# Reading a nanobody interface with ribosomal protein bS16

The target is bS16, a protein of the small ribosomal subunit, from Candidatus Andersenbacteria. The site spans strands, a helix and neighbouring loops, and mixes basic, polar and hydrophobic side chains.

Target sequence: MLRIRLQRRGKRGYATYRVVVADGHAPIKGRFIEDIGSYNPHTSTFSVDTEAVKNWMSKGVQPSDTVYNLLITNKIITGEKKALFTPKPKQAEPAPAK

Starting nanobody: QVQLVESGGGSVQAGGSLRLSCAASGKLLDYIWTGWFRQAPGKEREGVAALNKIDGARYYADSVKGRFTVSLDNAKNTVYLQMNSLKPEDTALYYCAATEEEDIPPLSPSSYDYWGQGTQVTVSA

The two are predicted to dock like this:
């Protein structure tokens, strides 16, 4: 199954990433179908081919949660980020003794 | 290759707080996920909290949501677990872990490659 995900580049102590469309089980140095961008966590620089991202997503290719959140942060797509720290909703826990 | 060393464990009464620290020998930015895990006697190791350093995502086990907070101090190359409102069932050996893998179940121990030796947390009633 194809995914839009990060593949590691750079060296020890300075990891950088390419944004690729690849099989979800491909090795981190393995094959990819298309290289569509880059992410450098040291400079917080994220750059992707927006049209390519949207085209692949329209074909049902899903970004990893990490890439999905980066796409929202950089205003490439709209939506709610996944799994960010959020305040606990005010709901009672089903605790037997408390 | 990273070495992880936990500290900050100890004994505390129920309702108390502790802050665990995980010092790393290598840059934590080389590792996408950092997580906290725990193992009580006779139980399997379980995920407690995890932090994705790229997108800031944070995952928590249901049993600790609202009580525990994971955070990162890049300048000190240290991950923290702030534990508030502690309960006796939080008693366990707590481990820090890290991985370079991006697309993982964040609270699964099998997803993590590098582990510390653990620090004991004991909560009395």
């Amino acid at each position: 199954m194809l995914r839009i995900r990060l593949q590691r580049r750079g060296k020890r102590g300075y990891a950088t990433y390419r944004v690729v469309v690849a099989d979800g089980h491909a090795p981190i140095k393995g094959r990819f179908i298309e290289d569509i961008g880059s992410y450098n966590p040291h400079t917080s620089t994220f750059s992707v081919d927006t049209e390519a991202v949207k085209n692949w997503m329209s074909k049902g290719v899903q970004p990893s949660d990490t890439v999905y959140n980066l796409l929202i942060t950089n205003k490439i797509i709209t939506g709610e980020k996944k799994a960010l720290f959020t305040p606990k909703p005010k709901q009672a826990e089903p605790a037997p003794a408390k | 290759q990273v070495q992880l060393v936990e500290s900050g464990g100890g004994s505390v009464q129920a309702g108390g707080s502790l802050r665990l620290s995980c010092a790393a020998s290598g840059k934590l930015l080389d590792y996408i996920w950092t997580g906290w895990f725990r193992q009580a006697p006779g139980k399997e190791r379980e995920g407690v909290a995890a932090l994705n350093k790229i997108d800031g995502a944070r995952y928590y086990a249901d049993s600790v949501k609202g009580r525990f907070t994971v955070s990162l101090d890049n300048a000190k190359n240290t991950v923290y677990l702030q534990m508030n409102s502690l309960k006796p069932e939080d008693t366990a050996l707590y481990y820090c872990a890290a991985t370079e893998e991006e697309d993982i179940p964040p609270l699964s121990p099998s997803s993590y490659d590098y582990w510390g030796q653990g620090t004991q947390v004991t909560v009395s009633a």

Numbering is sequential along each chain rather than following an antibody scheme, and all mutations are in the nanobody. Every structure and outcome here is computed, and no binding has been measured.

## Round 1

What do L29N and E102H together predict for target engagement? Probably stronger engagement than the starting design achieves, and both mutations carry forward.

In CDR1, Leu29 rests against the target's His42, whereas Asn29 only grazes target Gly13. In CDR3, His102 keeps the glutamate's contacts with target Leu6 and Thr66 and its hydrogen bond to Ser64. It gives up a hydrogen bond to Thr66, but gains one to the Leu6 backbone and lies against Arg5. Nearby, the nanobody's Glu101 forms a salt bridge with Arg5, while its Tyr59 loses a hydrogen bond to target Asp65. The histidine's fit may explain the gain, but neither mutation is tested alone.

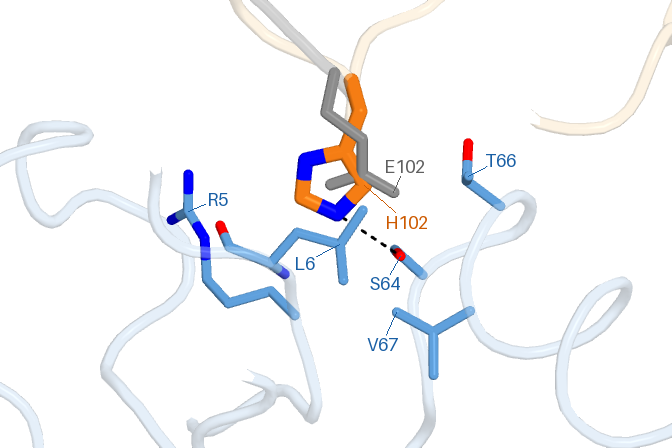
E102H, old side chain in gray and new in orange, with target Arg5, Leu6, Ser64 and Thr66 in blue. Throughout, dashed lines are the polar contacts of just the one model drawn; a bond that most other predictions lack is treated as absent in the text.

## Round 2

Could you check whether D103Y gives the target a stronger partner than the best design so far? No, a far weaker one is predicted.

Asp103 in CDR3 forms a salt bridge with target Arg3 and sits against Ser64. With tyrosine, the nanobody cannot be placed reliably. Losing the negative charge is a likely cause, perhaps compounded by the ring's bulk.

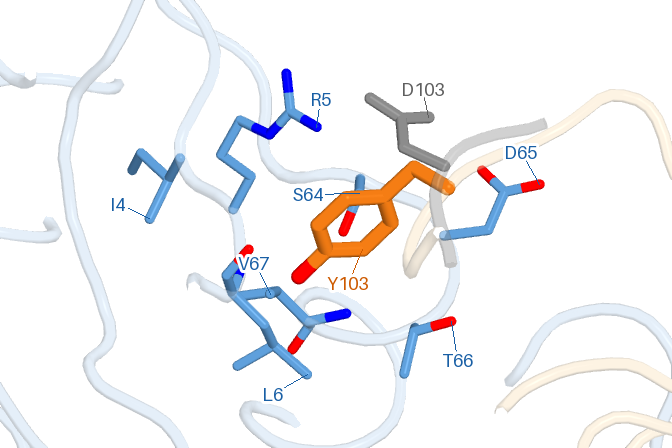
D103Y overlaid on the earlier pose, near target Arg5, Ser64 and Asp65.

## Round 3

Does the Y59E variant outperform the best design so far at binding? No, it is predicted to underperform badly.

Tyr59 in CDR2 lies against target Ala83, and the glutamate variant finds no dependable binding position. It plausibly suffers from removing the ring and bringing a negative charge near target Asp65.

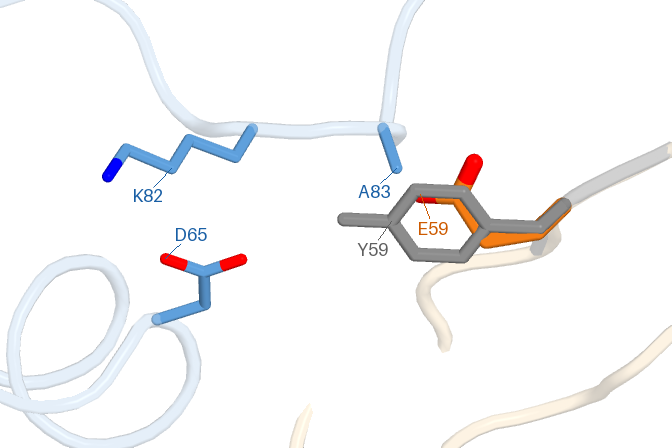
Y59E superimposed on the earlier pose, beside target Asp65, Lys82 and Ala83.

## Round 4

Predict the consequence of I32L with Y59F for target engagement. Probably much weaker engagement.

Ile32 in CDR1 meets target Tyr17, and Tyr59 meets target Ala83. Although both mutations are conservative, the modelled complex becomes uncertain. Either the shifted branch at 32 or the missing hydroxyl at 59 could be responsible.

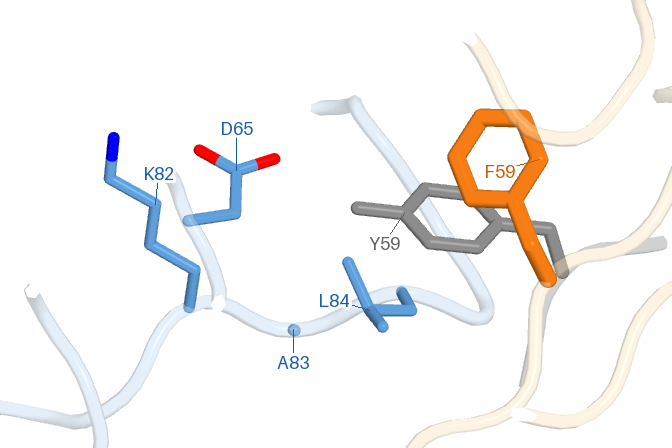
Y59F with target Asp65, Lys82, Ala83 and Leu84.

## Round 5

Would N29G give the target a stronger partner than the best design so far? No, an equivalent one is predicted, so Asn29 stays.

Asparagine only brushes target Gly13, and glycine makes no lasting contact. The hydrogen bond from the nanobody's Tyr59 to target Asp65 returns without a net benefit. The side chain at 29 appears to contribute little.

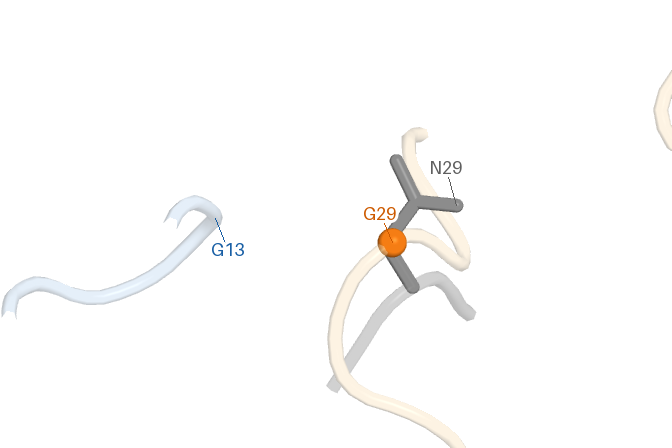
N29G next to target Gly13.

## Round 6

Does A57L outperform the best design so far at binding? No, it is expected to fall far short.

Ala57 in CDR2 sits against target Ala83, and its neighbour Arg58 pairs backbone to backbone with that same residue. Leucine leaves the binding arrangement unresolved. Such close backbone pairing may leave room for only a small side chain.

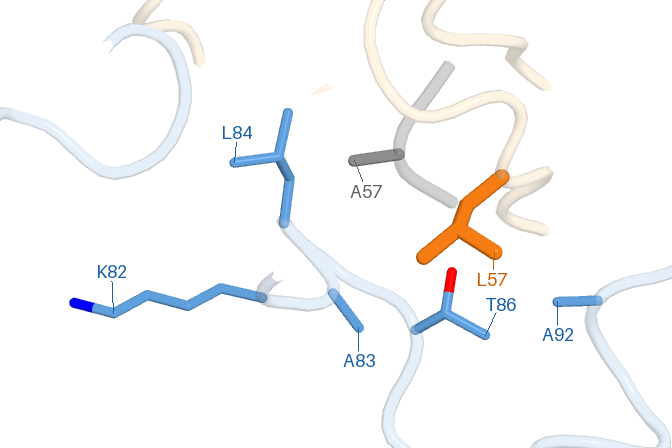
A57L among target Lys82, Ala83 and Leu84.

## Round 7

What does I54L predict for target engagement? Probably stronger engagement, and this variant becomes the best design so far.

Ile54 in CDR2 nestles among target Tyr17, Tyr39, Thr66 and Leu70. Leucine keeps the tyrosines and Thr66 but trades Leu70 for Pro41, and the nanobody's Arg58 picks up contact with target Phe85. The isomers are similarly hydrophobic, so shape is the likely difference: branching farther from the backbone seems to suit this patch.

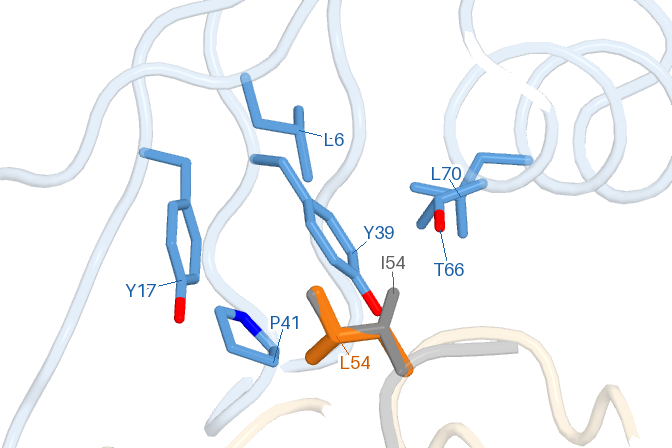
I54L surrounded by target Tyr17, Tyr39, Pro41, Thr66 and Leu70.

## Round 8

Could you check whether D103N makes a stronger partner than the best design so far? No, the prediction is a much weaker one.

Asparagine is close to aspartate in size but cannot form the salt bridge with target Arg3, and no trustworthy complex emerges. This points to charge, more than the bulk added in round 2, as what matters at 103.

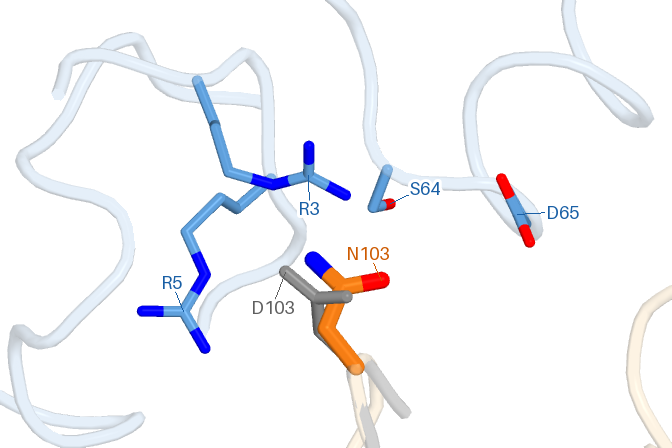
D103N overlaid on the earlier pose, with target Arg3, Arg5 and Ser64.

## Round 9

Does the variant with K27R and N52I outperform the best design so far? No, its predicted binding is far poorer.

Lys27 in CDR1 lies against target Arg12, while Asn52 in CDR2 hydrogen-bonds to target Thr66. The variant has no well-defined placement. Arginine keeps a positive charge beside Arg12, and isoleucine's side chain cannot hydrogen-bond, but their effects cannot be separated here.

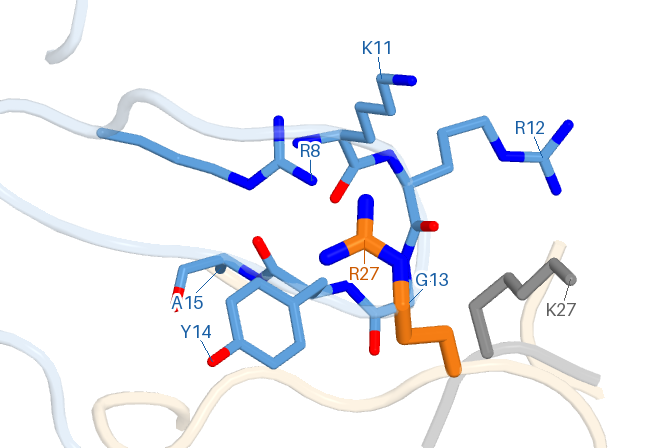
K27R superimposed on the earlier pose, near target Lys11, Arg12 and Gly13.

## Round 10

Predict the consequence of E101M for target engagement. Probably weaker engagement.

Glu101 in CDR3 forms a salt bridge with target Arg5, whereas methionine makes no persistent contact. The ion pair therefore seems useful, though losing it costs less than the mutations at 103 do.

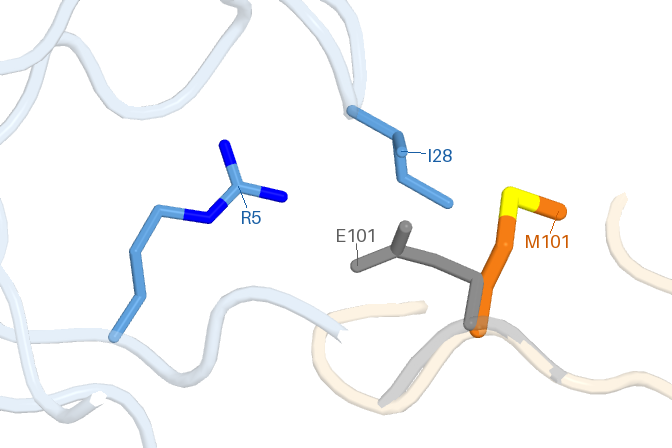
E101M beside target Arg5 and Ile28.

## Round 11

Would N29Y give the target a stronger partner than the best design so far? No, a comparable one is expected, and Asn29 is kept.

Asparagine lightly touches target Gly13 and His42, and tyrosine finds no steady hold. With glycine and tyrosine both tolerated, this position probably lies at the rim of the interface, where size matters little.

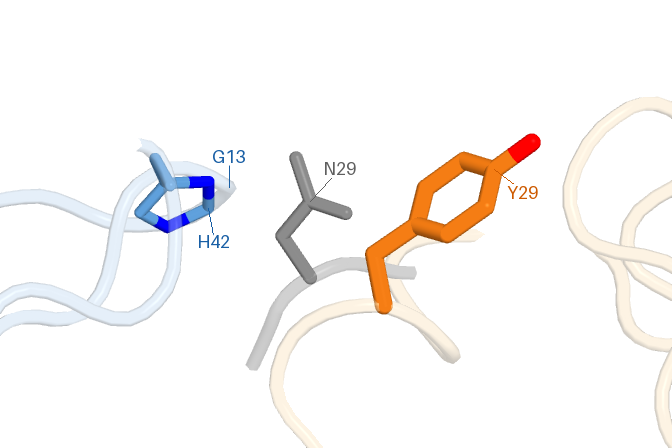
N29Y with target Gly13 and His42.

## Round 12

Do G56Y and H102F together outperform the best design so far? No, they are predicted to bind much less well.

Gly56 in CDR2 skims target Leu84 and Phe85, and His102 hydrogen-bonds to target Ser64 and the Leu6 backbone. With both replaced, the nanobody's position is uncertain. Tyrosine may crowd or strain CDR2, and phenylalanine keeps a ring but lacks histidine's hydrogen-bonding nitrogens. Either could account for the loss.

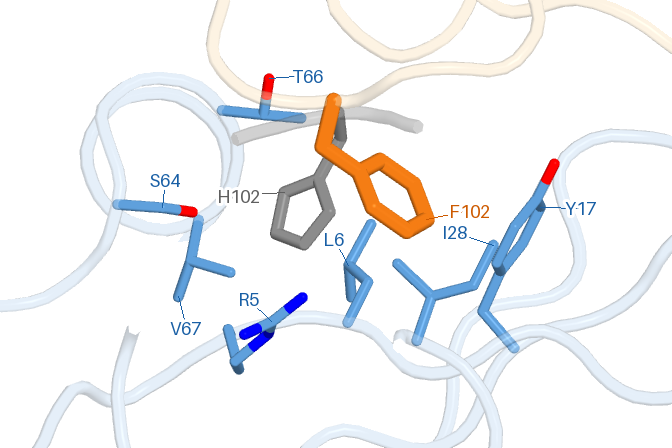
H102F among target Arg5, Leu6, Ser64 and Thr66.

## Round 13

What does N52A predict for target engagement? Probably far weaker engagement.

Alanine removes the amide that hydrogen-bonds to target Thr66, and no reliable complex is obtained. Because alanine adds no bulk, the missing polar group is the likely cause. That would also be enough to explain round 9, which says little about K27R.

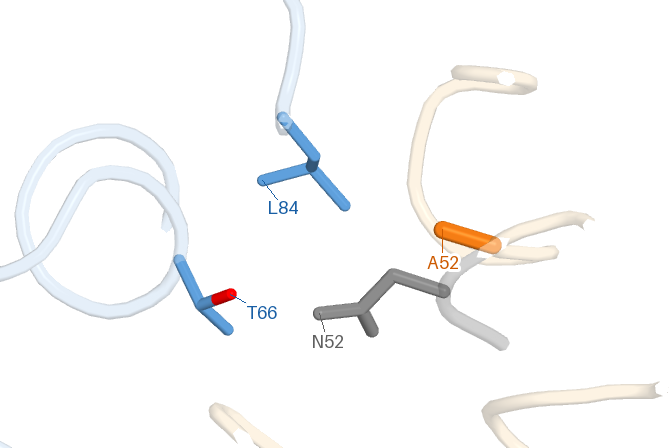
N52A near target Thr66 and Leu84.

## Round 14

Could you check whether D55Q with A57Q makes a stronger partner than the best design so far? No, a far weaker one is predicted.

Asp55 in CDR2 rests on target Thr66 and Asn69 and hydrogen-bonds to the latter, while Ala57 meets target Ala83. The double mutant does not settle convincingly on the target. Both side chains grow and one loses its charge, so neither can be singled out.

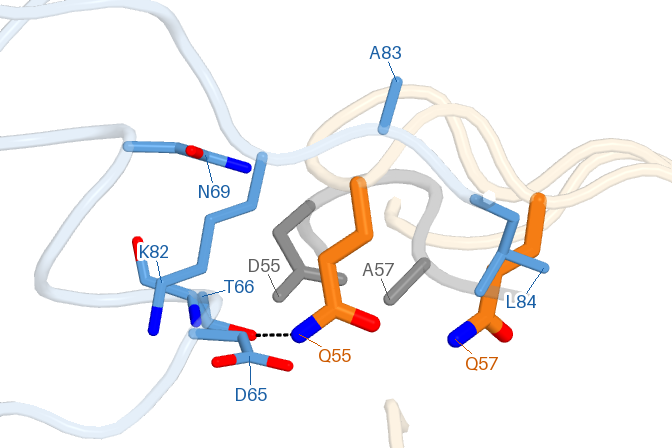
D55Q and A57Q with target Thr66, Asn69 and Ala83.

## Round 15

Does D103V outperform the best design so far at binding? No, it is predicted to underperform by a wide margin.

Valine is compact but cannot pair with target Arg3, and the binding position is again unclear. Aromatic, polar and aliphatic replacements all lack the carboxylate, which supports the salt bridge as their common loss.

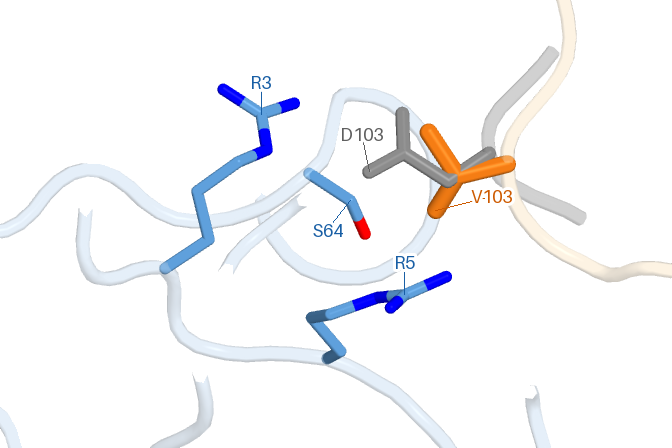
D103V overlaid on the earlier pose, beside target Arg3, Arg5 and Ser64.

## Round 16

Predict the consequence of D55Q alone for target engagement. Probably much weaker engagement.

Even with Ala57 intact, the complex is poorly defined, so D55Q could explain round 14 by itself. Glutamine's extra length or its neutrality may upset the fit against target Thr66 and Asn69.

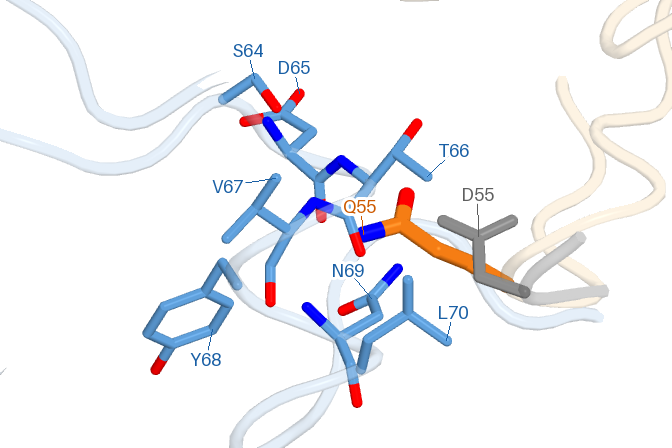
D55Q superimposed on the earlier pose, near target Asp65, Thr66 and Asn69.

## Round 17

Would D55N give the target a stronger partner than the best design so far? No, a much weaker one is expected.

Asparagine restores aspartate's length, yet yields no dependable placement either. The carboxylate itself seems to matter, perhaps as a better hydrogen-bond acceptor for target Asn69. Asp55 has no modelled salt bridge, so its contacts explain this sensitivity only partly.

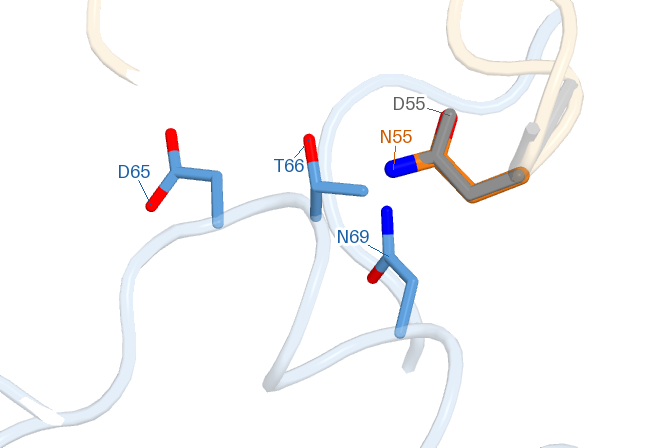
D55N overlaid on the earlier pose, with target Asp65, Thr66 and Asn69.

## Round 18

Does K27T outperform the best design so far at binding? Yes, it is predicted to outperform, and the mutation carries forward.

Lys27 lies against target Arg12, whereas threonine only grazes target Gly13. Added contact does not explain the gain. More plausibly, removing a positive charge relieves repulsion from the target loop carrying Lys11 and Arg12.

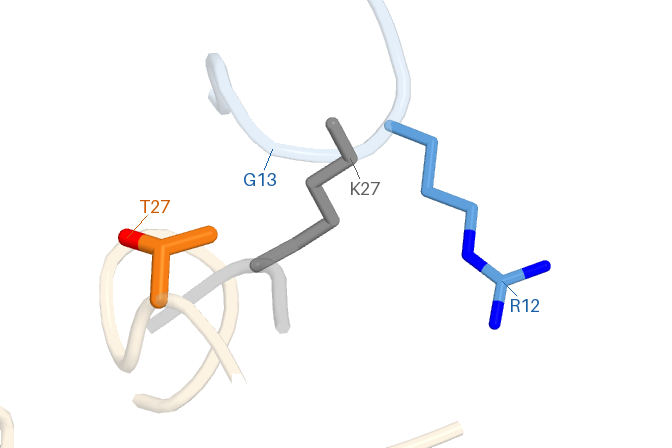
K27T beside target Arg12 and Gly13.

## Round 19

What do T27V and H102L together predict for target engagement? Probably far weaker engagement, so neither is kept.

Val27 loses threonine's faint contact with target Gly13. Leu102 still meets target Leu6, but loses histidine's hydrogen bonds and its contacts with Arg5 and Thr66. The nanobody's Asp103 also parts from target Arg3 and Ser64, and its Asn29 loses a hydrogen bond to the Gly13 backbone. The losses around CDR3 suggest H102L as the main cause, although it is not tested alone.

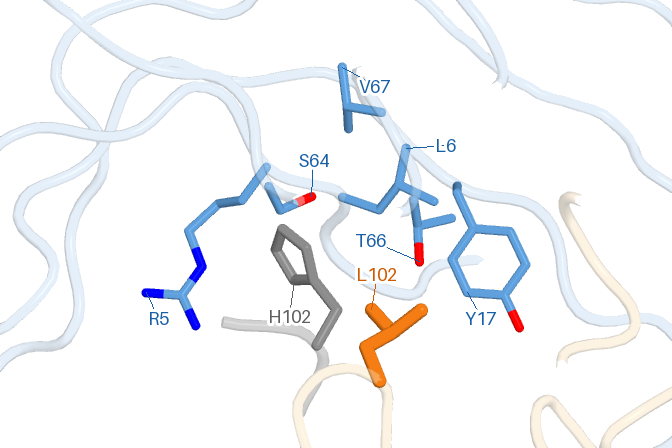
H102L among target Arg5, Leu6, Ser64 and Thr66.

## The final design

The best design overall comes from round 18 and carries K27T, L29N, I54L and E102H. It is predicted to bind far better than the starting nanobody, with a confidently modelled interface.

Final sequence: QVQLVESGGGSVQAGGSLRLSCAASGTLNDYIWTGWFRQAPGKEREGVAALNKLDGARYYADSVKGRFTVSLDNAKNTVYLQMNSLKPEDTALYYCAATEEHDIPPLSPSSYDYWGQGTQVTVSA

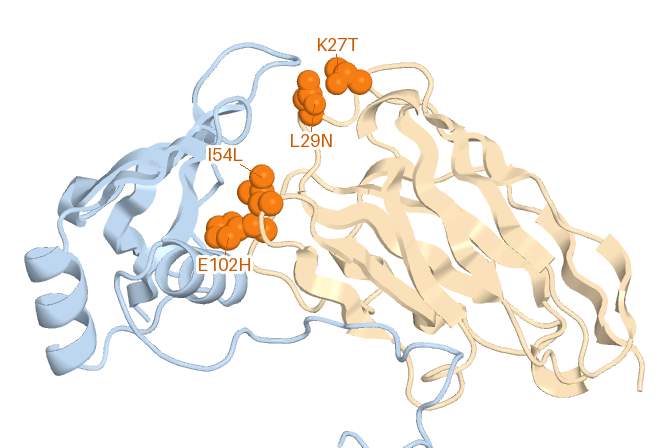
The whole final complex, with the target in pale blue, the nanobody in pale orange and the side chains that differ from the start as orange spheres.

## What this target wants from a binder

The predictions favor acidic side chains facing the target's arginines: Asp103 for Arg3 and, less critically, Glu101 for Arg5. The nanobody's Asp30 likewise pairs with Arg8 and hydrogen-bonds to the backbone of target Gly13 and Tyr14, though it is never mutated. His102 offers both a ring and hydrogen bonds, and its hydrophobic replacements fare poorly, albeit only in paired mutations.

In CDR2, the predictions favor Asn52 for target Thr66, Asp55 for target Asn69, and leucine at 54 for the patch formed by target Tyr17, Tyr39 and Pro41. A small residue at 57 and tyrosine at 59 flank the backbone pairing between Arg58 and target Ala83. In CDR1, Ile32 contacts target Tyr17, position 29 is tolerant, and neutral threonine is preferred to lysine at 27.

The models argue against neutralizing Asp55 or Asp103, even with asparagine, and against removing the amide at 52, enlarging Ala57, putting an acid at 59 or placing a positive charge beside target Arg12.